# Substitutions in a minibinder against a superoxide dismutase domain protein

The target is a superoxide dismutase copper/zinc binding domain-containing protein from Burkholderiales.

Target sequence: MPDAESAVAVLRTADGREAGKVTLVEVPSGVRLVVEATGLTPGQHGFHIHTNGACEAAPDATTGKSVAFGAAGGHFDPHATKHHGAPGDAPTHSHAGELPNLVADANGRATLQYVNAHVTLAPGPGSVAGRSLIVHADPDDYTTNPAGNSGPRVLCGRIEVAGAK

Starting binder sequence: QMSEEEKLARLLNVLEYQSEGMSADELERKLEELKRKAEKFENSKKARMIRVSLRQIEQQLADKRARQ

Predicted starting complex, target first:
């Protein structure tokens, strides 16, 4: 059998400029994300898997306001928990799409390696294939519904499954 | 004026992005120092953020140790 399934998401600003890349690989314990992003204000930025693989501006499903990347919808929540939480919370208590904040240095660069144990790339209800990744302007507090009070969406990328066969 | 909790959160952020260039021994020493300081804030407003930052740094340390 070939290696585990993989995917790539290219993170772009609302005006289409590329500002990062996320490599996703299915591993025995979940999906490993490797993130490189640039152009972020120093500090923490909320970072989440969102339900729809669309990055157009649209009304936010929760607030009703038109926002950048609103077409991505809310956080990926395959168990319909309707609760925002911290990465590593049980999948029956909070969104499966929760990820650690990205931490941008003084030069605006952020990197992250993280295994999300609650999702897959393979088909199924927990699959993130074809969904989206969103970086927010402000930190995720890991508590406040629906999005951790993480502010506007500043980068978006569709999770494109690599041509692994 | 920053609270002690906010100072800790900032130190964890800095450690998280500086850890890549540190030895495992240096990272471990700094991580243990910050873990002890964090015990005082288990029930604070930023407790979850602190806990997640600590887990990320612990994973970075484990990854460095695995390469030895």
């Amino acid at each position: 059998m070939p290696d585990a399934e993989s995917a790539v998401a290219v993170l772009r600003t609302a005006d289409g400029r590329e500002a990062g890349k996320v490599t996703l690989v299915e591993v025995p314990s979940g999906v490993r994300l490797v993130v490189e992003a640039t152009g972020l204000t120093p500090g923490q930025h909320g970072f989440h898997i969102h339900t729809n693989g669309a990055c157009e501006a649209a009304p936010d499903a929760t607030t009703g306001k038109s926002v950048a990347f609103g077409a991505a919808g809310g956080h990926f929540d395959p168990h319909a928990t309707k609760h925002h939480g911290a990465p590593g919370d049980a999948p029956t208590h909070s969104h499966a799409g929760e990820l650690p904040n990205l931490v941008a240095d003084a030069n605006g660069r952020a990197t992250l390696q993280y295994v999300n144990a609650h999702v897959t790339l393979a088909p199924g209800p927990g699959s993130v294939a074809g969904r989206s990744l969103i970086v927010h302007a402000d930190p995720d507090d890991y508590t406040t519904n629906p999005a951790g009070n993480s502010g506007p969406r500043v980068l978006c990328g569709r999770i494109e499954v690599a041509g692994a066969k | 004026q920053m609270s002690e909790e906010e100072k800790l959160a900032r130190l964890l952020n800095v450690l998280e992005y500086q850890s890549e260039g540190m030895s495992a021994d240096e990272l471990e020493r700094k991580l243990e120092e910050l873990k002890r300081k964090a015990e005082k804030f288990e029930n604070s407003k930023k407790a979850r953020m602190i806990r997640v930052s600590l887990r990320q740094i612990e994973q970075q340390l484990a990854d460095k140790r695995a390469r030895q």

All structures and outcomes here are predictions from models, and none has been checked by experiment.

## Round 1

What happens when the binder's third helix takes the substitution V to A at position 52?

Result: The variant ranks worse, and the starting design stays. Valine nestles against target P87, P100 and Y142, whereas the alanine version cannot be placed reliably. Losing two methyl groups probably leaves this nonpolar patch underfilled.

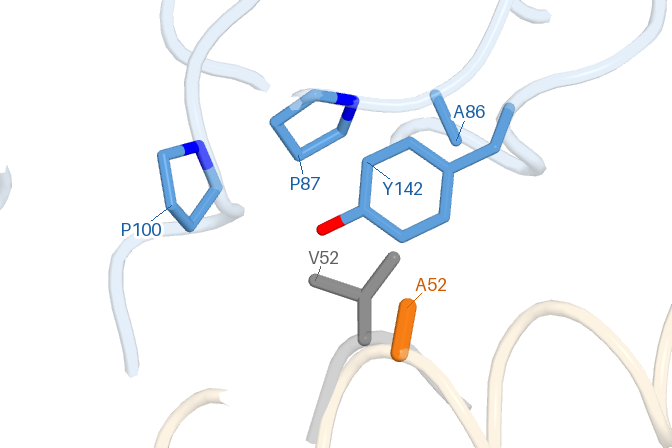
V to A at position 52, overlaid on the earlier pose, with the old side chain gray, the new one orange, and target residues including P87, P100 and Y142 blue. The close-ups each come from a single predicted structure, whose polar contacts are dashed; the text counts only contacts that most of the models share.

## Round 2

How does a larger side chain fare, with V to L at position 52?

Result: This also ranks worse and is dropped. No dependable binding arrangement emerges. Leucine is hydrophobic too, so its extra length or different branching may fit poorly among the target's two prolines and tyrosine.

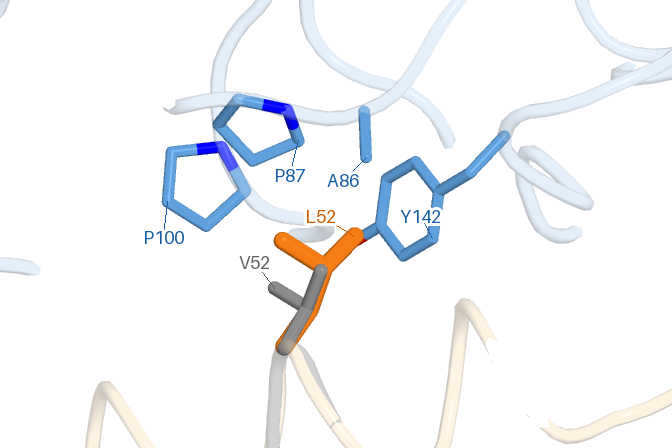
V to L at position 52, overlaid on the earlier pose beside target P87, P100 and Y142.

## Round 3

What about two substitutions in the first helix, E to S at position 16 and E to R at position 20?

Result: The pair is predicted to be deleterious and is set aside. Originally, binder E16 rests on target V103, and binder E20 grazes target T111. The variant's placement is uncertain, and neither substitution can be blamed alone.

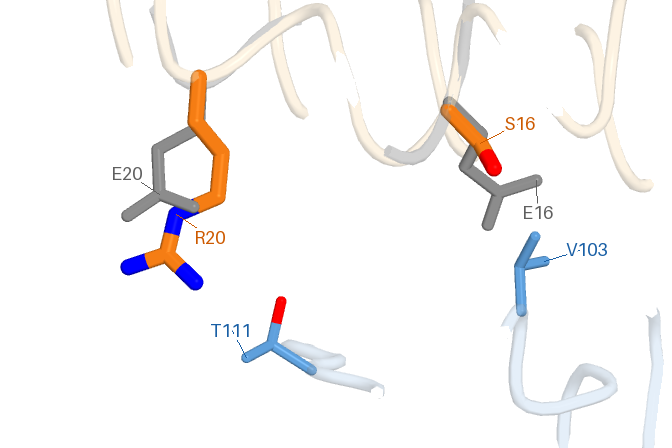
E to S at position 16 and E to R at position 20, overlaid on the earlier pose near target V103 and T111.

## Round 4

What follows from trading a ring for a branched side chain in the first helix, Y to I at position 17?

Result: Predicted binding is improved, making this the best design so far. Both side chains lie against target V103 and D105, so the contacts alone do not explain the gain. The more compact isoleucine may sit more easily against this loop.

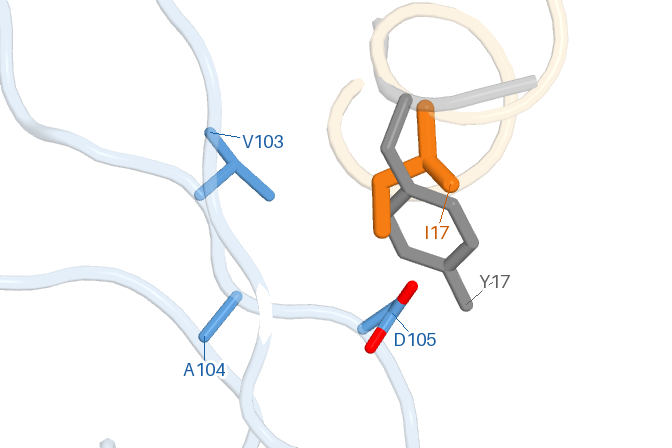
Y to I at position 17, with target V103, A104 and D105.

## Round 5

With binder I17 carried forward, what does R to W at position 48 do in the third helix?

Result: The design ranks far worse, so arginine stays. It forms a salt bridge with target D89, and both leans on target Y142 and hydrogen-bonds to its backbone. The tryptophan variant has no trustworthy placement, plausibly because a rigid, uncharged ring cannot reproduce those polar interactions.

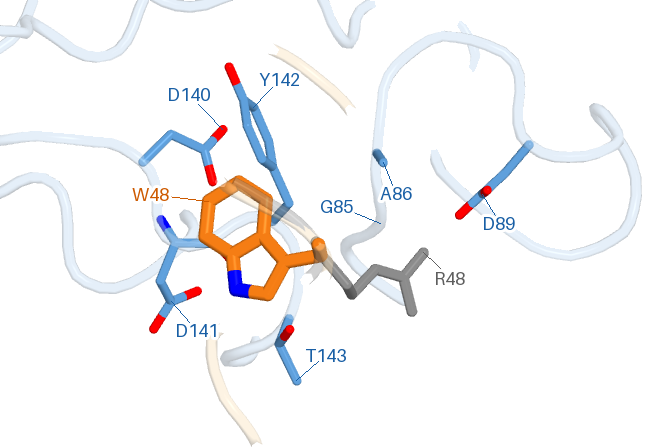
R to W at position 48, overlaid on the earlier pose near target D89 and Y142.

## Round 6

How does V to L at position 52 behave now that the binder carries I17?

Result: It is predicted to be strongly damaging and is discarded. Valine's contacts with target P87, P100 and Y142 again give way to an uncertain arrangement. The gain in the first helix does not rescue leucine in the third.

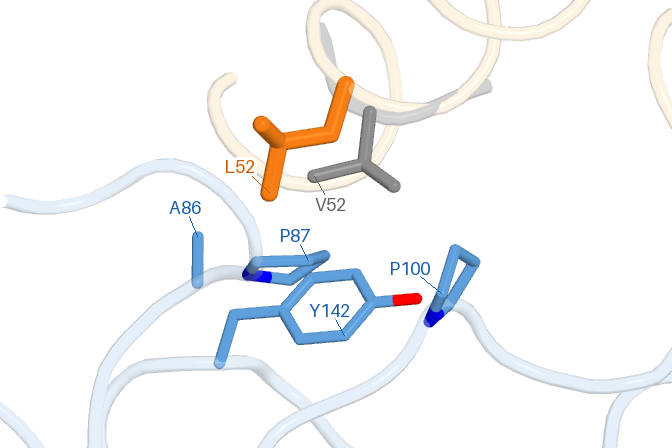
V to L at position 52, superimposed on the earlier pose with target P87, P100 and Y142.

## Round 7

What comes of reversing a charge in the first helix, E to K at position 20?

Result: The modelled interface improves, and lysine is kept. Glutamate has no consistent partner in the preceding design, while lysine lies against T111 on a target strand and hydrogen-bonds to it. Its long chain and terminal amine seem suited to reaching that threonine.

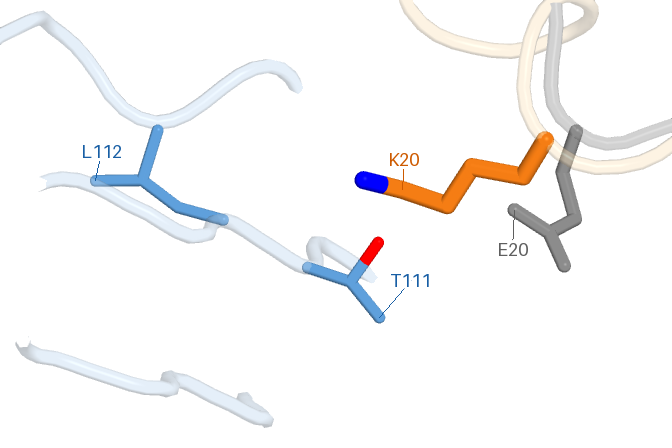
E to K at position 20, with target T111 and L112.

## Round 8

What if an amide in the first helix becomes an acid, N to D at position 13?

Result: Predicted binding is essentially unchanged, and asparagine remains. Either residue hydrogen-bonds to target Q44 and sits against Q44 and V103. Their similar shape and shared ability to accept a hydrogen bond appear to matter more than charge.

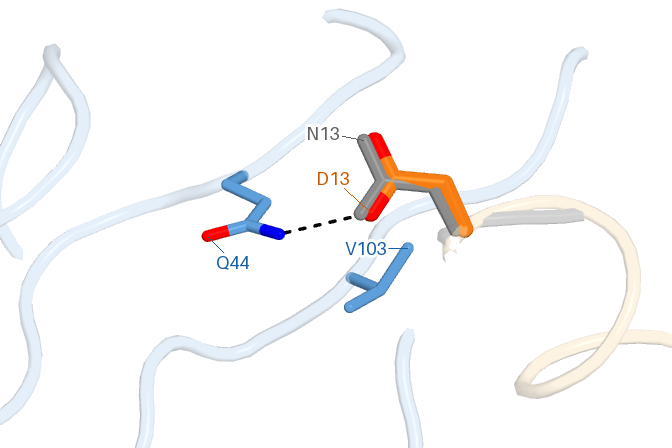
N to D at position 13, with target Q44 and V103.

## Round 9

One helical turn earlier, what is the effect of A to V at position 9?

Result: It is predicted to be advantageous and joins the best design so far. Alanine makes no lasting contact, and valine just brushes target Q44. Valine may add a little cover at the interface's edge, though so light a contact is a thin explanation.

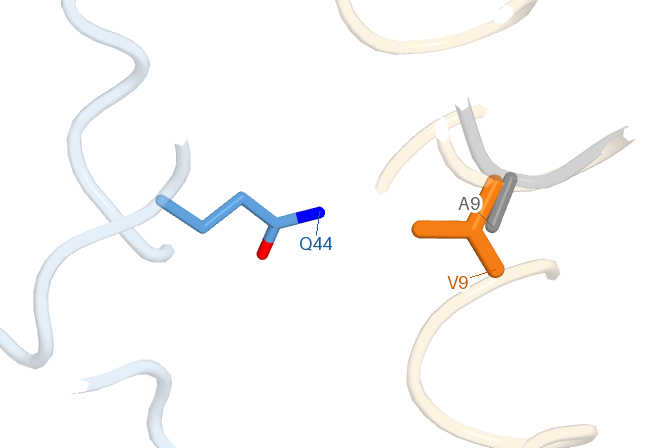
A to V at position 9, with target Q44.

## Round 10

How does the binder respond to a hydrophobic replacement, E to I at position 16?

Result: The substitution is predicted to be neutral and is not adopted. Isoleucine settles against target V103, which glutamate only skims at this stage. Elsewhere, binder S53 gains a hydrogen bond to target Q44, while binder R55 loses one to the backbone of target P87. These shifts may offset each other.

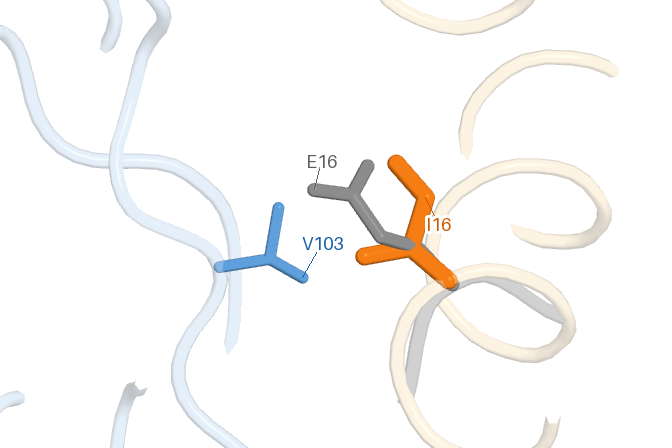
E to I at position 16, with target V103.

## Round 11

And what does a positive charge do there, with E to K at position 16?

Result: Predicted binding is sharply reduced, so glutamate stays. The lysine variant finds no convincing position on the target. Glutamate's faint contact with target V103 does not account for this. Since isoleucine is tolerated, the trouble is more likely the arrival of lysine than the loss of the acid.

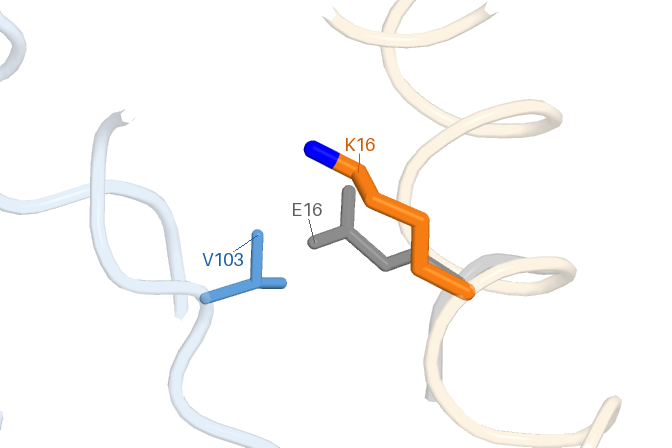
E to K at position 16, with target V103.

## Round 12

Back in the third helix, what do you expect from M to Q at position 49?

Result: The variant ranks far worse and is dropped. Methionine lies against target D141 and Y142, while the glutamine version cannot be positioned with confidence. The two are similar in length, which suggests that a nonpolar surface beside the tyrosine is what counts.

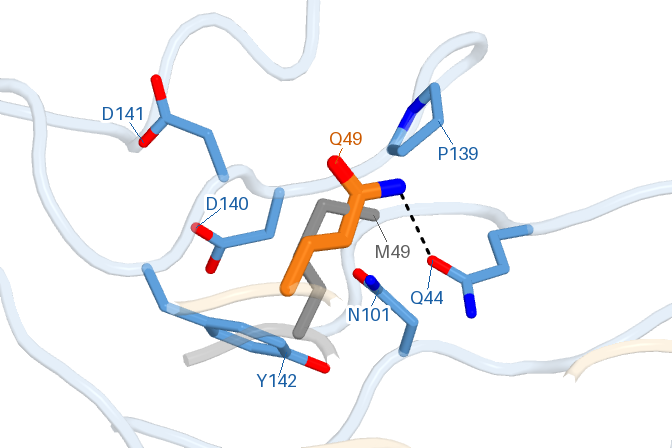
M to Q at position 49, with target P139, D141 and Y142.

## Round 13

What happens when I to N at position 17 accompanies R to K at position 51?

Result: Together they are predicted to be beneficial, and both are carried forward. Binder N17 keeps the contact with target D105 but gives up V103. At position 51, in the third helix, neither side chain engages the target steadily.

Elsewhere, binder M49 gains contact with target P139 and binder S53 hydrogen-bonds to target Q44, while binder K20 loses its hydrogen bond to target T111. The binder may have shifted slightly, but neither substitution can claim the credit alone.

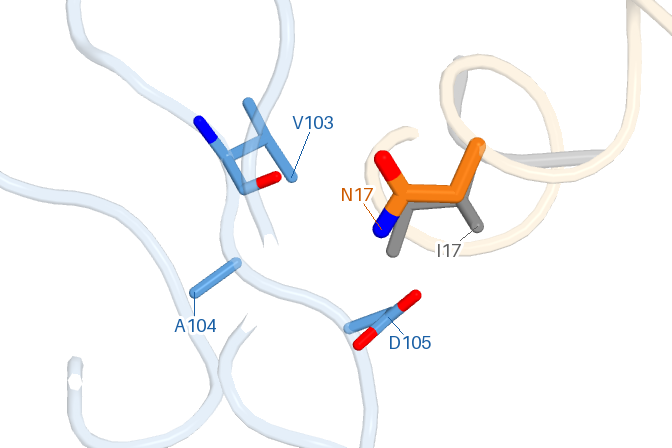
I to N at position 17, with target V103, A104 and D105.

## Round 14

How does an aromatic side chain fare, with V to Y at position 52?

Result: It is predicted to be highly deleterious, and valine is retained. The tyrosine variant has no well-defined binding mode. Its ring is probably too bulky for the space that valine fills among target P87, P100 and Y142.

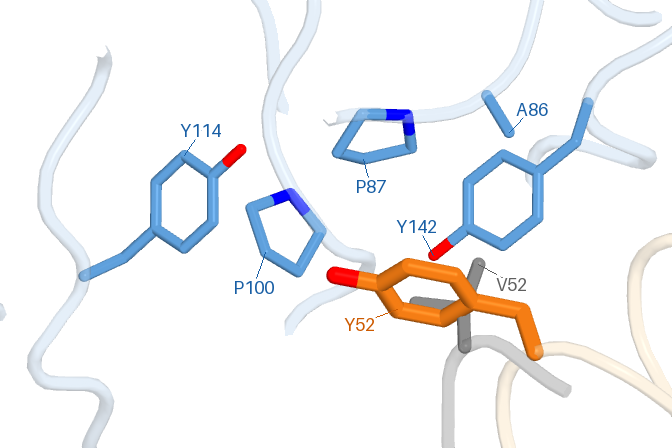
V to Y at position 52, with target P87, P100, Y114 and Y142.

## Round 15

What does a longer, nonpolar side chain bring, with N to M at position 17?

Result: The modelled interface deteriorates greatly, so asparagine stays. Methionine touches target V103 as well as D105, whereas asparagine touches only D105, so lost contacts are no explanation. Together with isoleucine's advantage over tyrosine, this suggests that the site prefers shorter side chains.

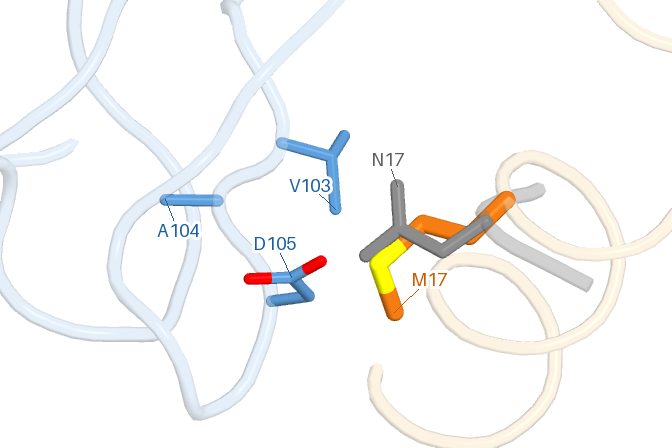
N to M at position 17, with target V103, A104 and D105.

## Round 16

What about a charged residue, V to R at position 52?

Result: The design ranks far worse and is set aside. Valine's fit against target P87, P100 and Y142 is replaced by no reliable arrangement. Arginine would probably crowd this patch and bury a charge among nonpolar rings.

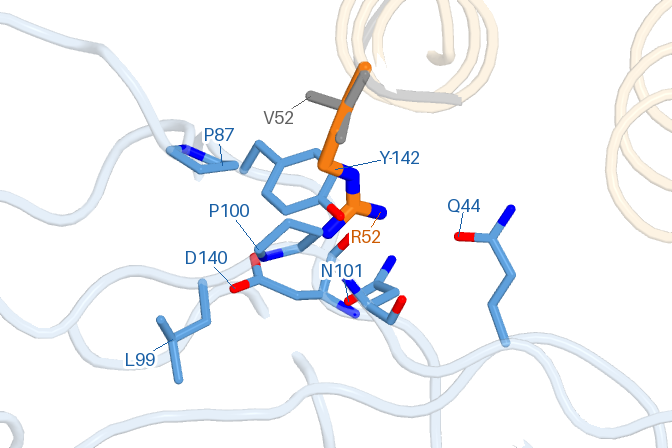
V to R at position 52, overlaid on the earlier pose near target P87, P100 and Y142.

## Round 17

What is the combined effect of N to M at position 13 and E to N at position 16?

Result: Predicted binding is greatly reduced, and neither substitution is kept. Both original residues rest on target V103, and binder N13 hydrogen-bonds to target Q44. The variant's placement is unresolved. Losing that hydrogen bond is a plausible cause, but the two effects cannot be separated.

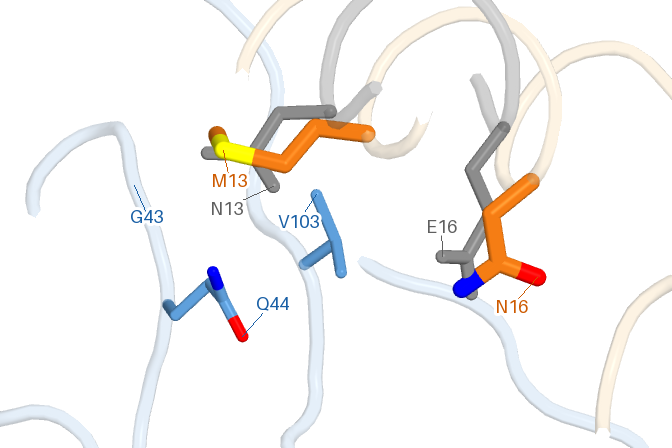
N to M at position 13 and E to N at position 16, with target G43, Q44 and V103.

## What this target wants from a binder

The best design overall comes from round 13 and ranks far better than the start, with a confidently predicted interface. It carries A to V at position 9, Y to N at position 17, E to K at position 20 and R to K at position 51.

Final binder sequence: QMSEEEKLVRLLNVLENQSKGMSADELERKLEELKRKAEKFENSKKARMIKVSLRQIEQQLADKRARQ

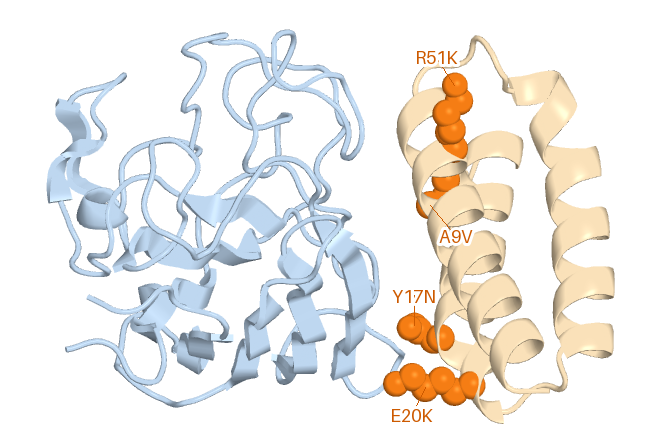
The whole final complex, with the target pale blue, the binder pale orange, and side chains that differ from the start as orange spheres.

In the binder's third helix, the predictions favor a small, branched valine at position 52 against target P87, P100 and Y142. They also favor nonpolar methionine at 49 against target P139, D141 and Y142, and arginine at 48. That arginine still leans on target Y142 in the final model, although its earlier salt bridge and hydrogen bond are absent. Binder S53 hydrogen-bonds to target Q44 and binder Q56 rests on target P100, but neither position is varied here.

In the first helix, the predictions favor a short hydrogen-bonding residue, asparagine or aspartate, at position 13 facing target Q44. Glutamate or isoleucine suits position 16 beside target V103, and a compact side chain suits 17 beside target D105. Valine at 9 and lysine at 20 each improve the ranking, although neither is among the final model's main contacts.

The predictions argue against shrinking or enlarging binder V52, and against tryptophan at 48, glutamine at 49, lysine at 16 and methionine at 17. Against these target loops, side-chain size and chemistry appear to matter more than simply touching additional residues.